Side-chain choices in a minibinder against a DUF2528 domain-containing protein

The target is a DUF2528 domain-containing protein, or possibly one domain of it. Its binding site combines a helical patch bearing tyrosines with strands that present a mix of charged, polar and hydrophobic side chains.

Target sequence: MKKLITYDTQGKELSIAELKQIIESNIQVIEDALTAGLTYYSQNARYTPGTLVIKSIELLHNQVYSMSYTYDWTIFNGCLDLNSEEDAKETVSFIVKPNGLEFDIIDFDSAGTENEL

The starting design is a 71-residue minibinder with two helices joined by a loop: NWMLIKIMEEIKEAVRIIQNIRKILYGIFLKLPPDSILRKIVKKTLDFLRDIKDELIKLYYKVFEEYEKQQ

Co-folded model of the target and the binder:
């Protein structure tokens, strides 16, 4: 799916540091989509808010970037009280456009969580 | 050059397949006991498949750059 962080680039080239700052300042726009894959597999898996960290941003092609990020999550098991904090590392791509940063986030379907019988 | 476009589409399909495999492995990972060695092995496998997916995405854009040079 596509998610847009709105930002007027004013036609200028943005540095990696500027891109990171823009994304960090607007992380709430994409944060749920960036962490949705985990809860897709277990309804008891819970993203730990505020733990998403951008590790690197790399240019792939003109105006196309890859972002590596980490976040923390817990799995809550009420029967066994097996709460544990785990970390995840993922990558996402985005395109810099005149009107902002467009993220191409993989849309996880529910079919896998129903044990595809 | 339509051959390069076809190669790009085949790389995208490979990425989709890897992400589907990672989907299944995440299901297995969440069912394993938190302290088990098997859970650690599955986690390492998930991380390895992510790294392969990332290299395929880089390859996709290298092929795209070649396509652009031929236009």
């Amino acid at each position: 799916m596509k998610k847009l962080i709105t930002y007027d680039t004013q036609g200028k080239e943005l540095s990696i540091a500027e891109l990171k700052q823009i994304i960090e300042s607007n992380i709430q726009v994409i944060e749920d989509a960036l962490t949705a894959g985990l809860t897709y597999y277990s309804q008891n898996a819970r993203y730990t808010p505020g733990t998403l960290v951008i590790k690197s941003i790399e240019l792939l092609h003109n105006q196309v970037y890859s972002m590596s990020y980490t976040y923390d999550w817990t799995i809550f098991n009420g029967c066994l009280d097996l709460n544990s904090e785990e970390d995840a590392k993922e990558t996402v791509s985005f395109i810099v456009k005149p009107n902002g940063l467009e993220f191409d986030i993989i849309d996880f379907d529910s079919a896998g969580t129903e044990n595809e019988l | 050059n339509w051959m390069l476009i076809k190669i790009m589409e085949e790389i995208k399909e490979a990425v989709r397949i890897i992400q589907n495999i990672r989907k299944i492995l995440y299901g297995i990972f969440l069912k394993l006991p938190p302290d088990s060695i098997l859970r650690k092995i599955v986690k390492k496998t998930l991380d390895f498949l992510r790294d392969i997916k990332d290299e395929l995405i880089k390859l996709y854009y290298k092929v795209f750059e070649e396509y652009e040079k031929q236009q």

Each round tests a substitution on the baseline, meaning the best design so far. All structures and binding outcomes here are computed predictions, not measurements.

Round 1 is K23N, in the binder's first helix, where Lys23 lies against target Tyr40, Tyr41 and Phe108. Predicted binding resembles that of the baseline, so lysine stays. The shorter Asn23 only grazes Tyr41 and Phe108, and binder Lys53 loses its hydrogen bond to target Thr91. These contacts apparently contribute little in this setting.

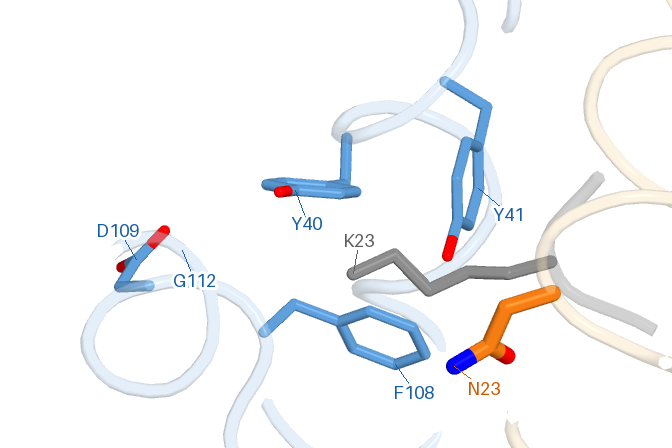
K23N with target Tyr40, Tyr41, Phe108, Asp109 and Gly112, showing the old side chain in gray, the new one in orange and target residues in blue. Only one of the repeated predictions is pictured each time, with dashes for its possible hydrogen bonds; the text counts only contacts that most of the models share.

Round 2, P33G, replaces a loop proline that has no lasting contact with the target. The variant's modelled affinity matches the baseline's, and it is set aside. Gly33 makes no steady contact either, and the extra backbone freedom of glycine seems to matter little here.

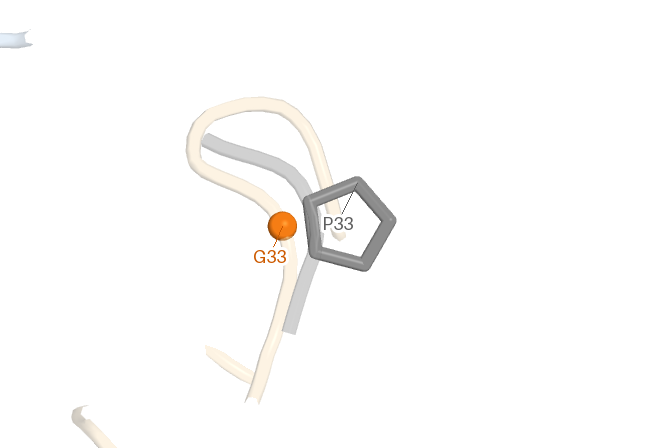
P33G, with no target residue near enough to be drawn.

Round 3 is Y61Q, in the second helix, where Tyr61 rests on target Leu60, His61 and Val64. For this variant, we'd expect weaker binding than the baseline's. It has no reliable modelled pose, so its contacts are unknown. A flexible polar amide is plausibly a poor replacement for a broad ring on this largely hydrophobic patch. Tyr61 stays.

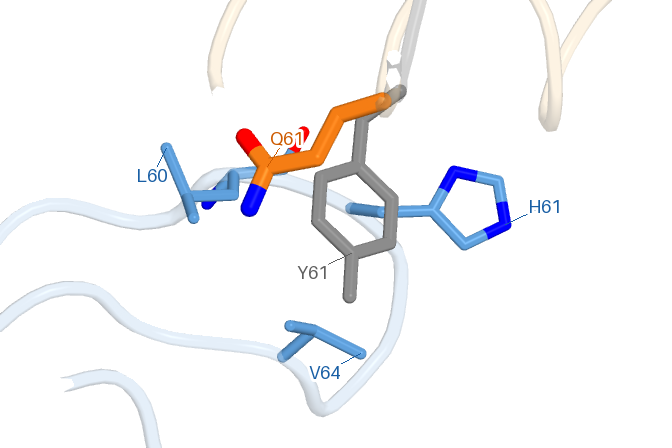
Y61Q laid onto the earlier design's pose, with target Leu60, His61 and Val64.

Round 4, E65F, moves one turn along the helix to a glutamate that just brushes target Leu60 and His61. The variant is predicted to bind less strongly and is dropped. It cannot be placed on the target with confidence, so contacts offer no explanation. Having a target leucine nearby is evidently no guarantee that an added ring will help.

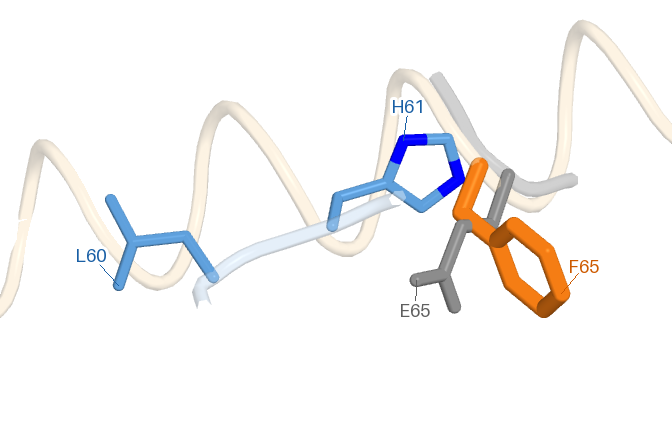
E65F with target Leu60 and His61.

Round 5 is E68W, near the end of the second helix, where Glu68 hydrogen-bonds to target His61. The computed binding call is a loss, and glutamate stays. The variant's pose is again uncertain. Giving up the carboxylate's hydrogen bond may be the cost, though the bulk of tryptophan could also matter.

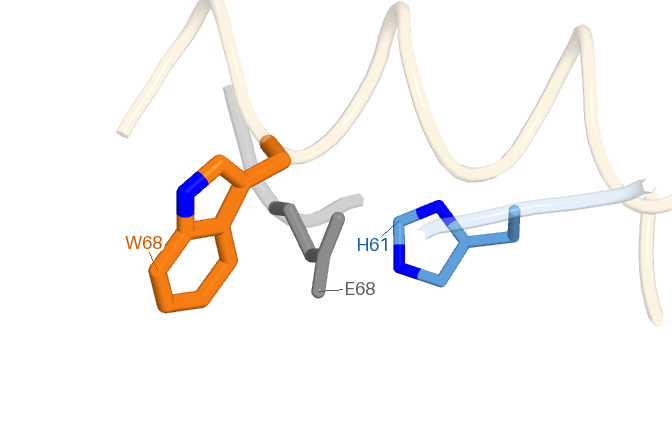
E68W with target His61.

Round 6, F64G, removes a second-helix ring that leans on target His61. The predicted verdict is that this destabilizes binding, so binder Phe64 remains. No dependable pose emerges, but glycine offers no side chain for packing and tends to weaken helices, and either could account for the result.

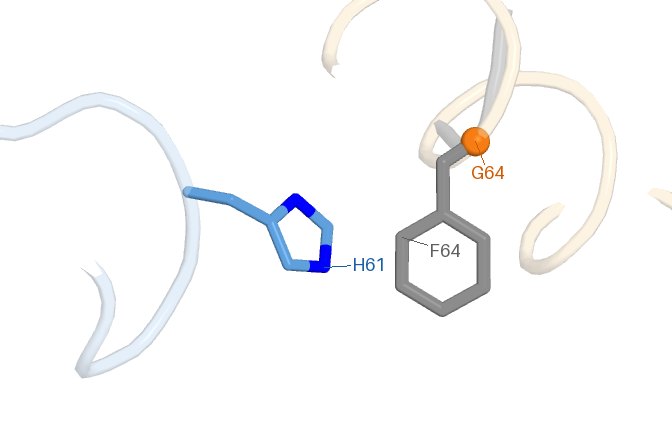
F64G laid onto the earlier design's pose, with target His61.

Round 7 is Y26K, in the first helix. Binder Tyr26 sits against target Tyr41 and hydrogen-bonds to target Glu90. Predicted binding surpasses that of the baseline, and Y26K is carried forward. Lys26 still meets Tyr41 and now forms a salt bridge with Glu90, although binder Lys53 loses its hydrogen bond to target Thr91. Lysine likely suits this spot because its methylene chain can lie along the ring while its charged tip pairs with the carboxylate.

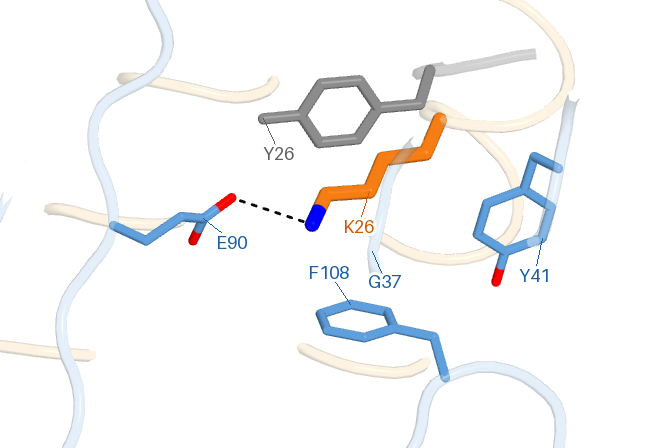
Y26K with target Gly37, Tyr41, Glu90 and Phe108.

Round 8 tries K23N on the new baseline. Here Lys23 contacts target Tyr41 and Phe108, hydrogen-bonds to the Phe108 backbone and forms a salt bridge with target Asp109. Modelled affinity is level with the baseline's, so lysine stays. Asn23 keeps only the packing against Tyr41. The contacts alone do not explain the tie, though polar interactions can gain little over what the same groups get from water.

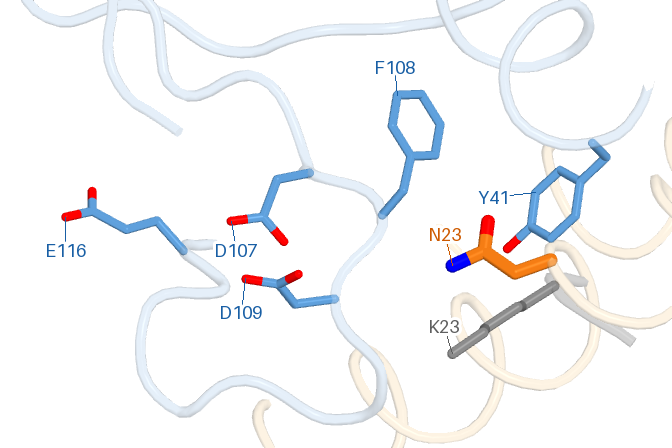
K23N with target Tyr41, Asp107, Phe108, Asp109 and Glu116.

Round 9, F64L, returns to the binder phenylalanine resting on target His61. We'd expect this variant to bind more strongly than the baseline, and it takes over that role. Leu64 contacts the same histidine, so no new partner explains the gain. Leucine may fit it more comfortably, or its strong helix preference may steady this stretch of the binder.

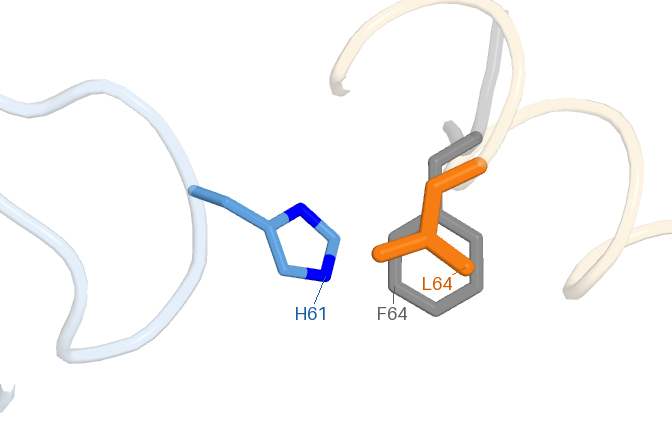
F64L with target His61.

Round 10 is R50L, in the second helix. Arg50 lies across target Lys89 and Glu90 and hydrogen-bonds to the Lys89 backbone. The variant is predicted to bind more strongly, making Y26K/R50L/F64L the baseline. Leu50 keeps the packing without the hydrogen bond, and binder Lys26 picks up a contact with target Leu38. Charged residues have nonpolar stems, and leucine may cover those of Lys89 and Glu90 without bringing another positive charge close to Lys89.

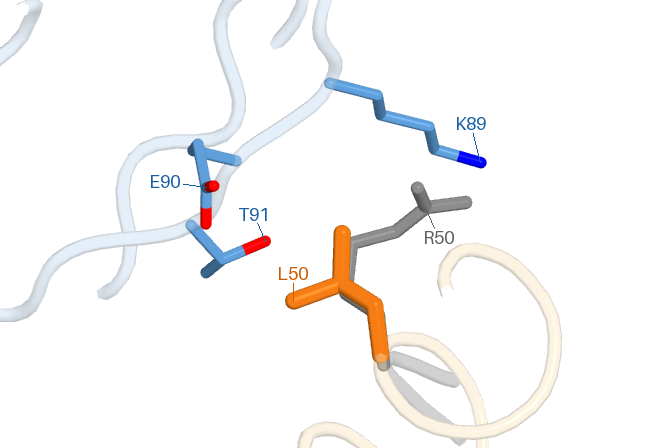
R50L with target Lys89, Glu90 and Thr91.

Round 11, K53V, changes a second-helix lysine that now only skims target Thr91. The computed call is a loss of binding strength, and Lys53 is retained. Val53 has no persistent target contact, and binder Lys26 slips off target Leu38. Valine may be too short to reach the strand, and its branching next to the backbone is generally unfavorable in a helix.

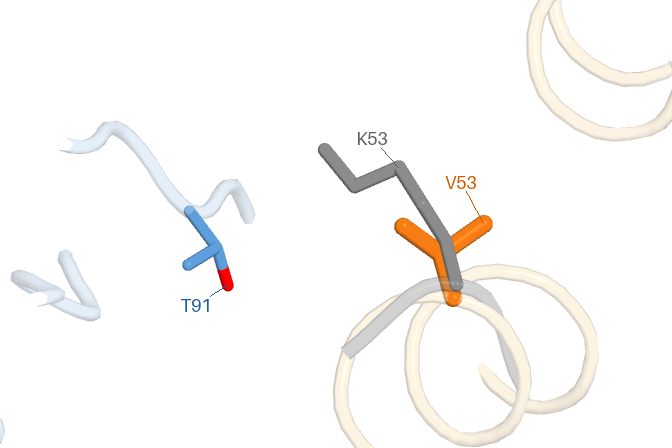
K53V with target Thr91.

Round 12 is L64Q, at the binder leucine packed against target His61. The prediction comes out as destabilizing for binding, so leucine stays. Gln64 still touches His61, which suggests that the nature of the contact matters. Taken with glycine and phenylalanine, this points to a preference for a medium-sized nonpolar side chain.

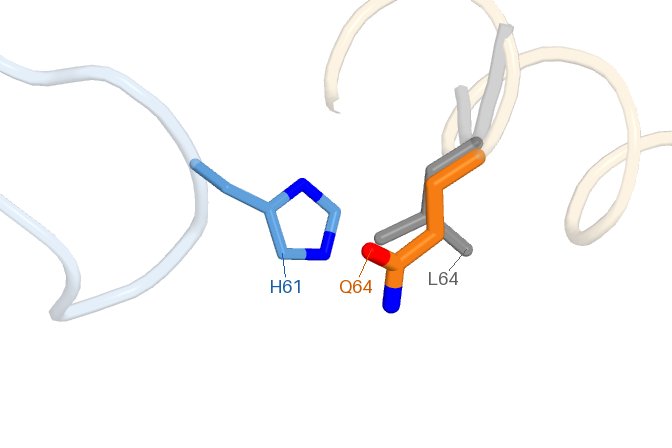
L64Q with target His61.

Round 13, R16V, alters a first-helix arginine with no consistent target partner. Predicted binding is much like the baseline's, and the substitution is not kept. Val16 makes only glancing contact with target Gly112 and Glu114, presumably too little to matter.

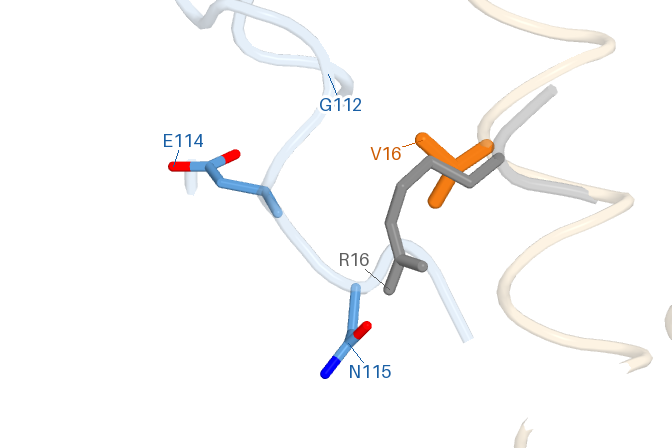
R16V with target Gly112, Glu114 and Asn115.

Round 14 is P34T, at the other loop proline, which has no steady hold on the target in this baseline. Computed affinity is about the same, so proline stays. Thr34 lightly brushes target Ser84 and Glu86. Binder Lys26 loses its contact with target Leu38 at no evident cost, suggesting that this contact is dispensable.

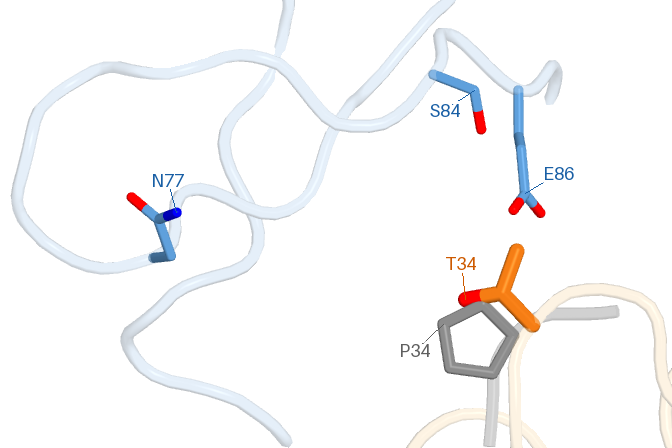
P34T with target Asn77, Ser84 and Glu86.

Round 15, K58I, replaces a second-helix lysine that forms a salt bridge with target Glu58. We'd expect binding on par with the baseline's, and the baseline is unchanged. Ile58 gives up the bridge and only just reaches target Leu60. The ion pair may be worth little, or the small nonpolar contact may offset its loss.

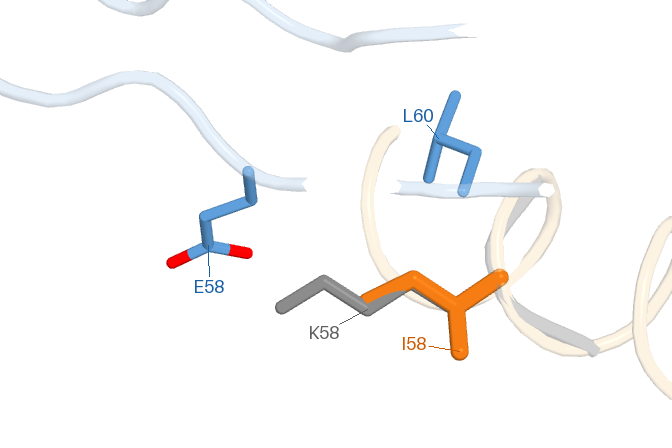
K58I with target Glu58 and Leu60.

Round 16 is L50M, at the binder leucine covering target Lys89 and Glu90. The variant is predicted to bind far less strongly and is dropped. Met50 touches the same residues, while binder Lys26 loses target Leu38, as it did harmlessly in round 14. The contacts therefore do not explain so large a fall. Leucine's compact, branched shape may fit better than the longer, more flexible methionine or arginine.

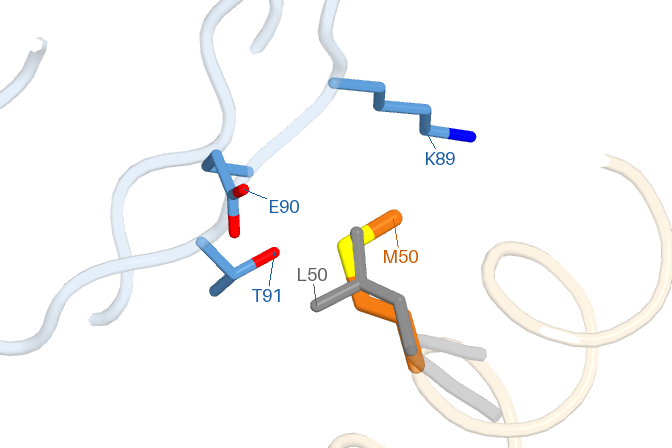
L50M with target Lys89, Glu90 and Thr91.

Round 17, L30G, removes a side chain late in the first helix that nestles against target Leu38, Tyr41, Ser42 and Trp73. The modelled verdict is stabilizing for binding, and the substitution is kept. Gly30 itself only grazes target Tyr41 and Ile75. However, binder Lys23 and Lys26 now rest on target Tyr40, Lys26 leaves Leu38, and binder Gly27 forms a backbone-to-backbone hydrogen bond with Tyr40. Removing bulk likely lets the helix settle differently against the target, so the benefit appears at neighboring positions.

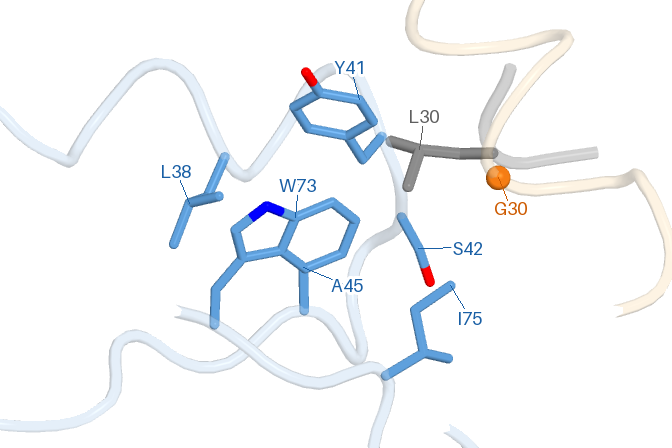
L30G with target Leu38, Tyr41, Ser42, Ala45, Trp73 and Ile75.

The best design overall is Y26K/L30G/R50L/F64L. It is predicted to bind far better than the start, and its interface is modelled with confidence.

Final sequence: NWMLIKIMEEIKEAVRIIQNIRKILKGIFGKLPPDSILRKIVKKTLDFLLDIKDELIKLYYKVLEEYEKQQ

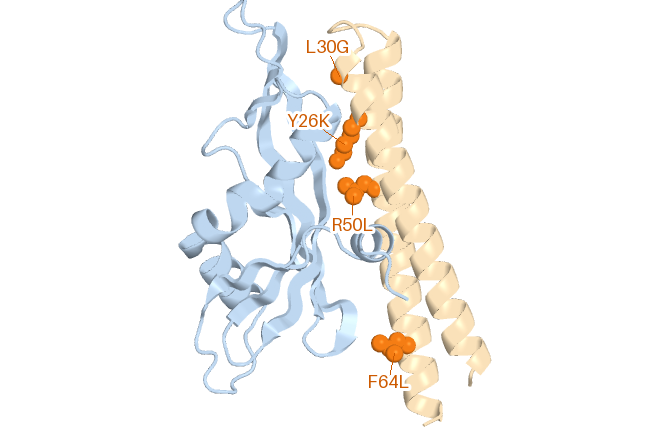
The whole final complex, with the target in pale blue, the binder in pale orange and the side chains that differ from the start as orange spheres.

On the binder's first helix, the predictions favor a close fit around target Tyr40 and Tyr41. That means lysine at position 26, to lie along the rings and pair with target Glu90, and glycine rather than leucine at 30, which appears to let the backbone at 27 reach Tyr40. In the final model, binder Phe29 and Leu46 also contact Tyr41, while binder Arg22, Arg39, Lys43 and Asp51 pair with target Glu90, Glu86, Asp87 and Lys89, respectively. None of these supporting positions is tested, so their worth remains open.

On the second helix, the predictions favor leucine at 50 over target Lys89 and Glu90, and lysine at 53 beside target Thr91. Around target His61, they favor tyrosine at binder position 61, leucine at 64 and glutamate at 68. Binder positions 16, 23, 33, 34 and 58 tolerate the substitutions tried, even where a salt bridge is lost. The choices predicted to weaken binding, and so best avoided, are valine at 53, glutamine at 61, glycine or glutamine at 64, phenylalanine at 65, tryptophan at 68 and, above all, methionine at 50.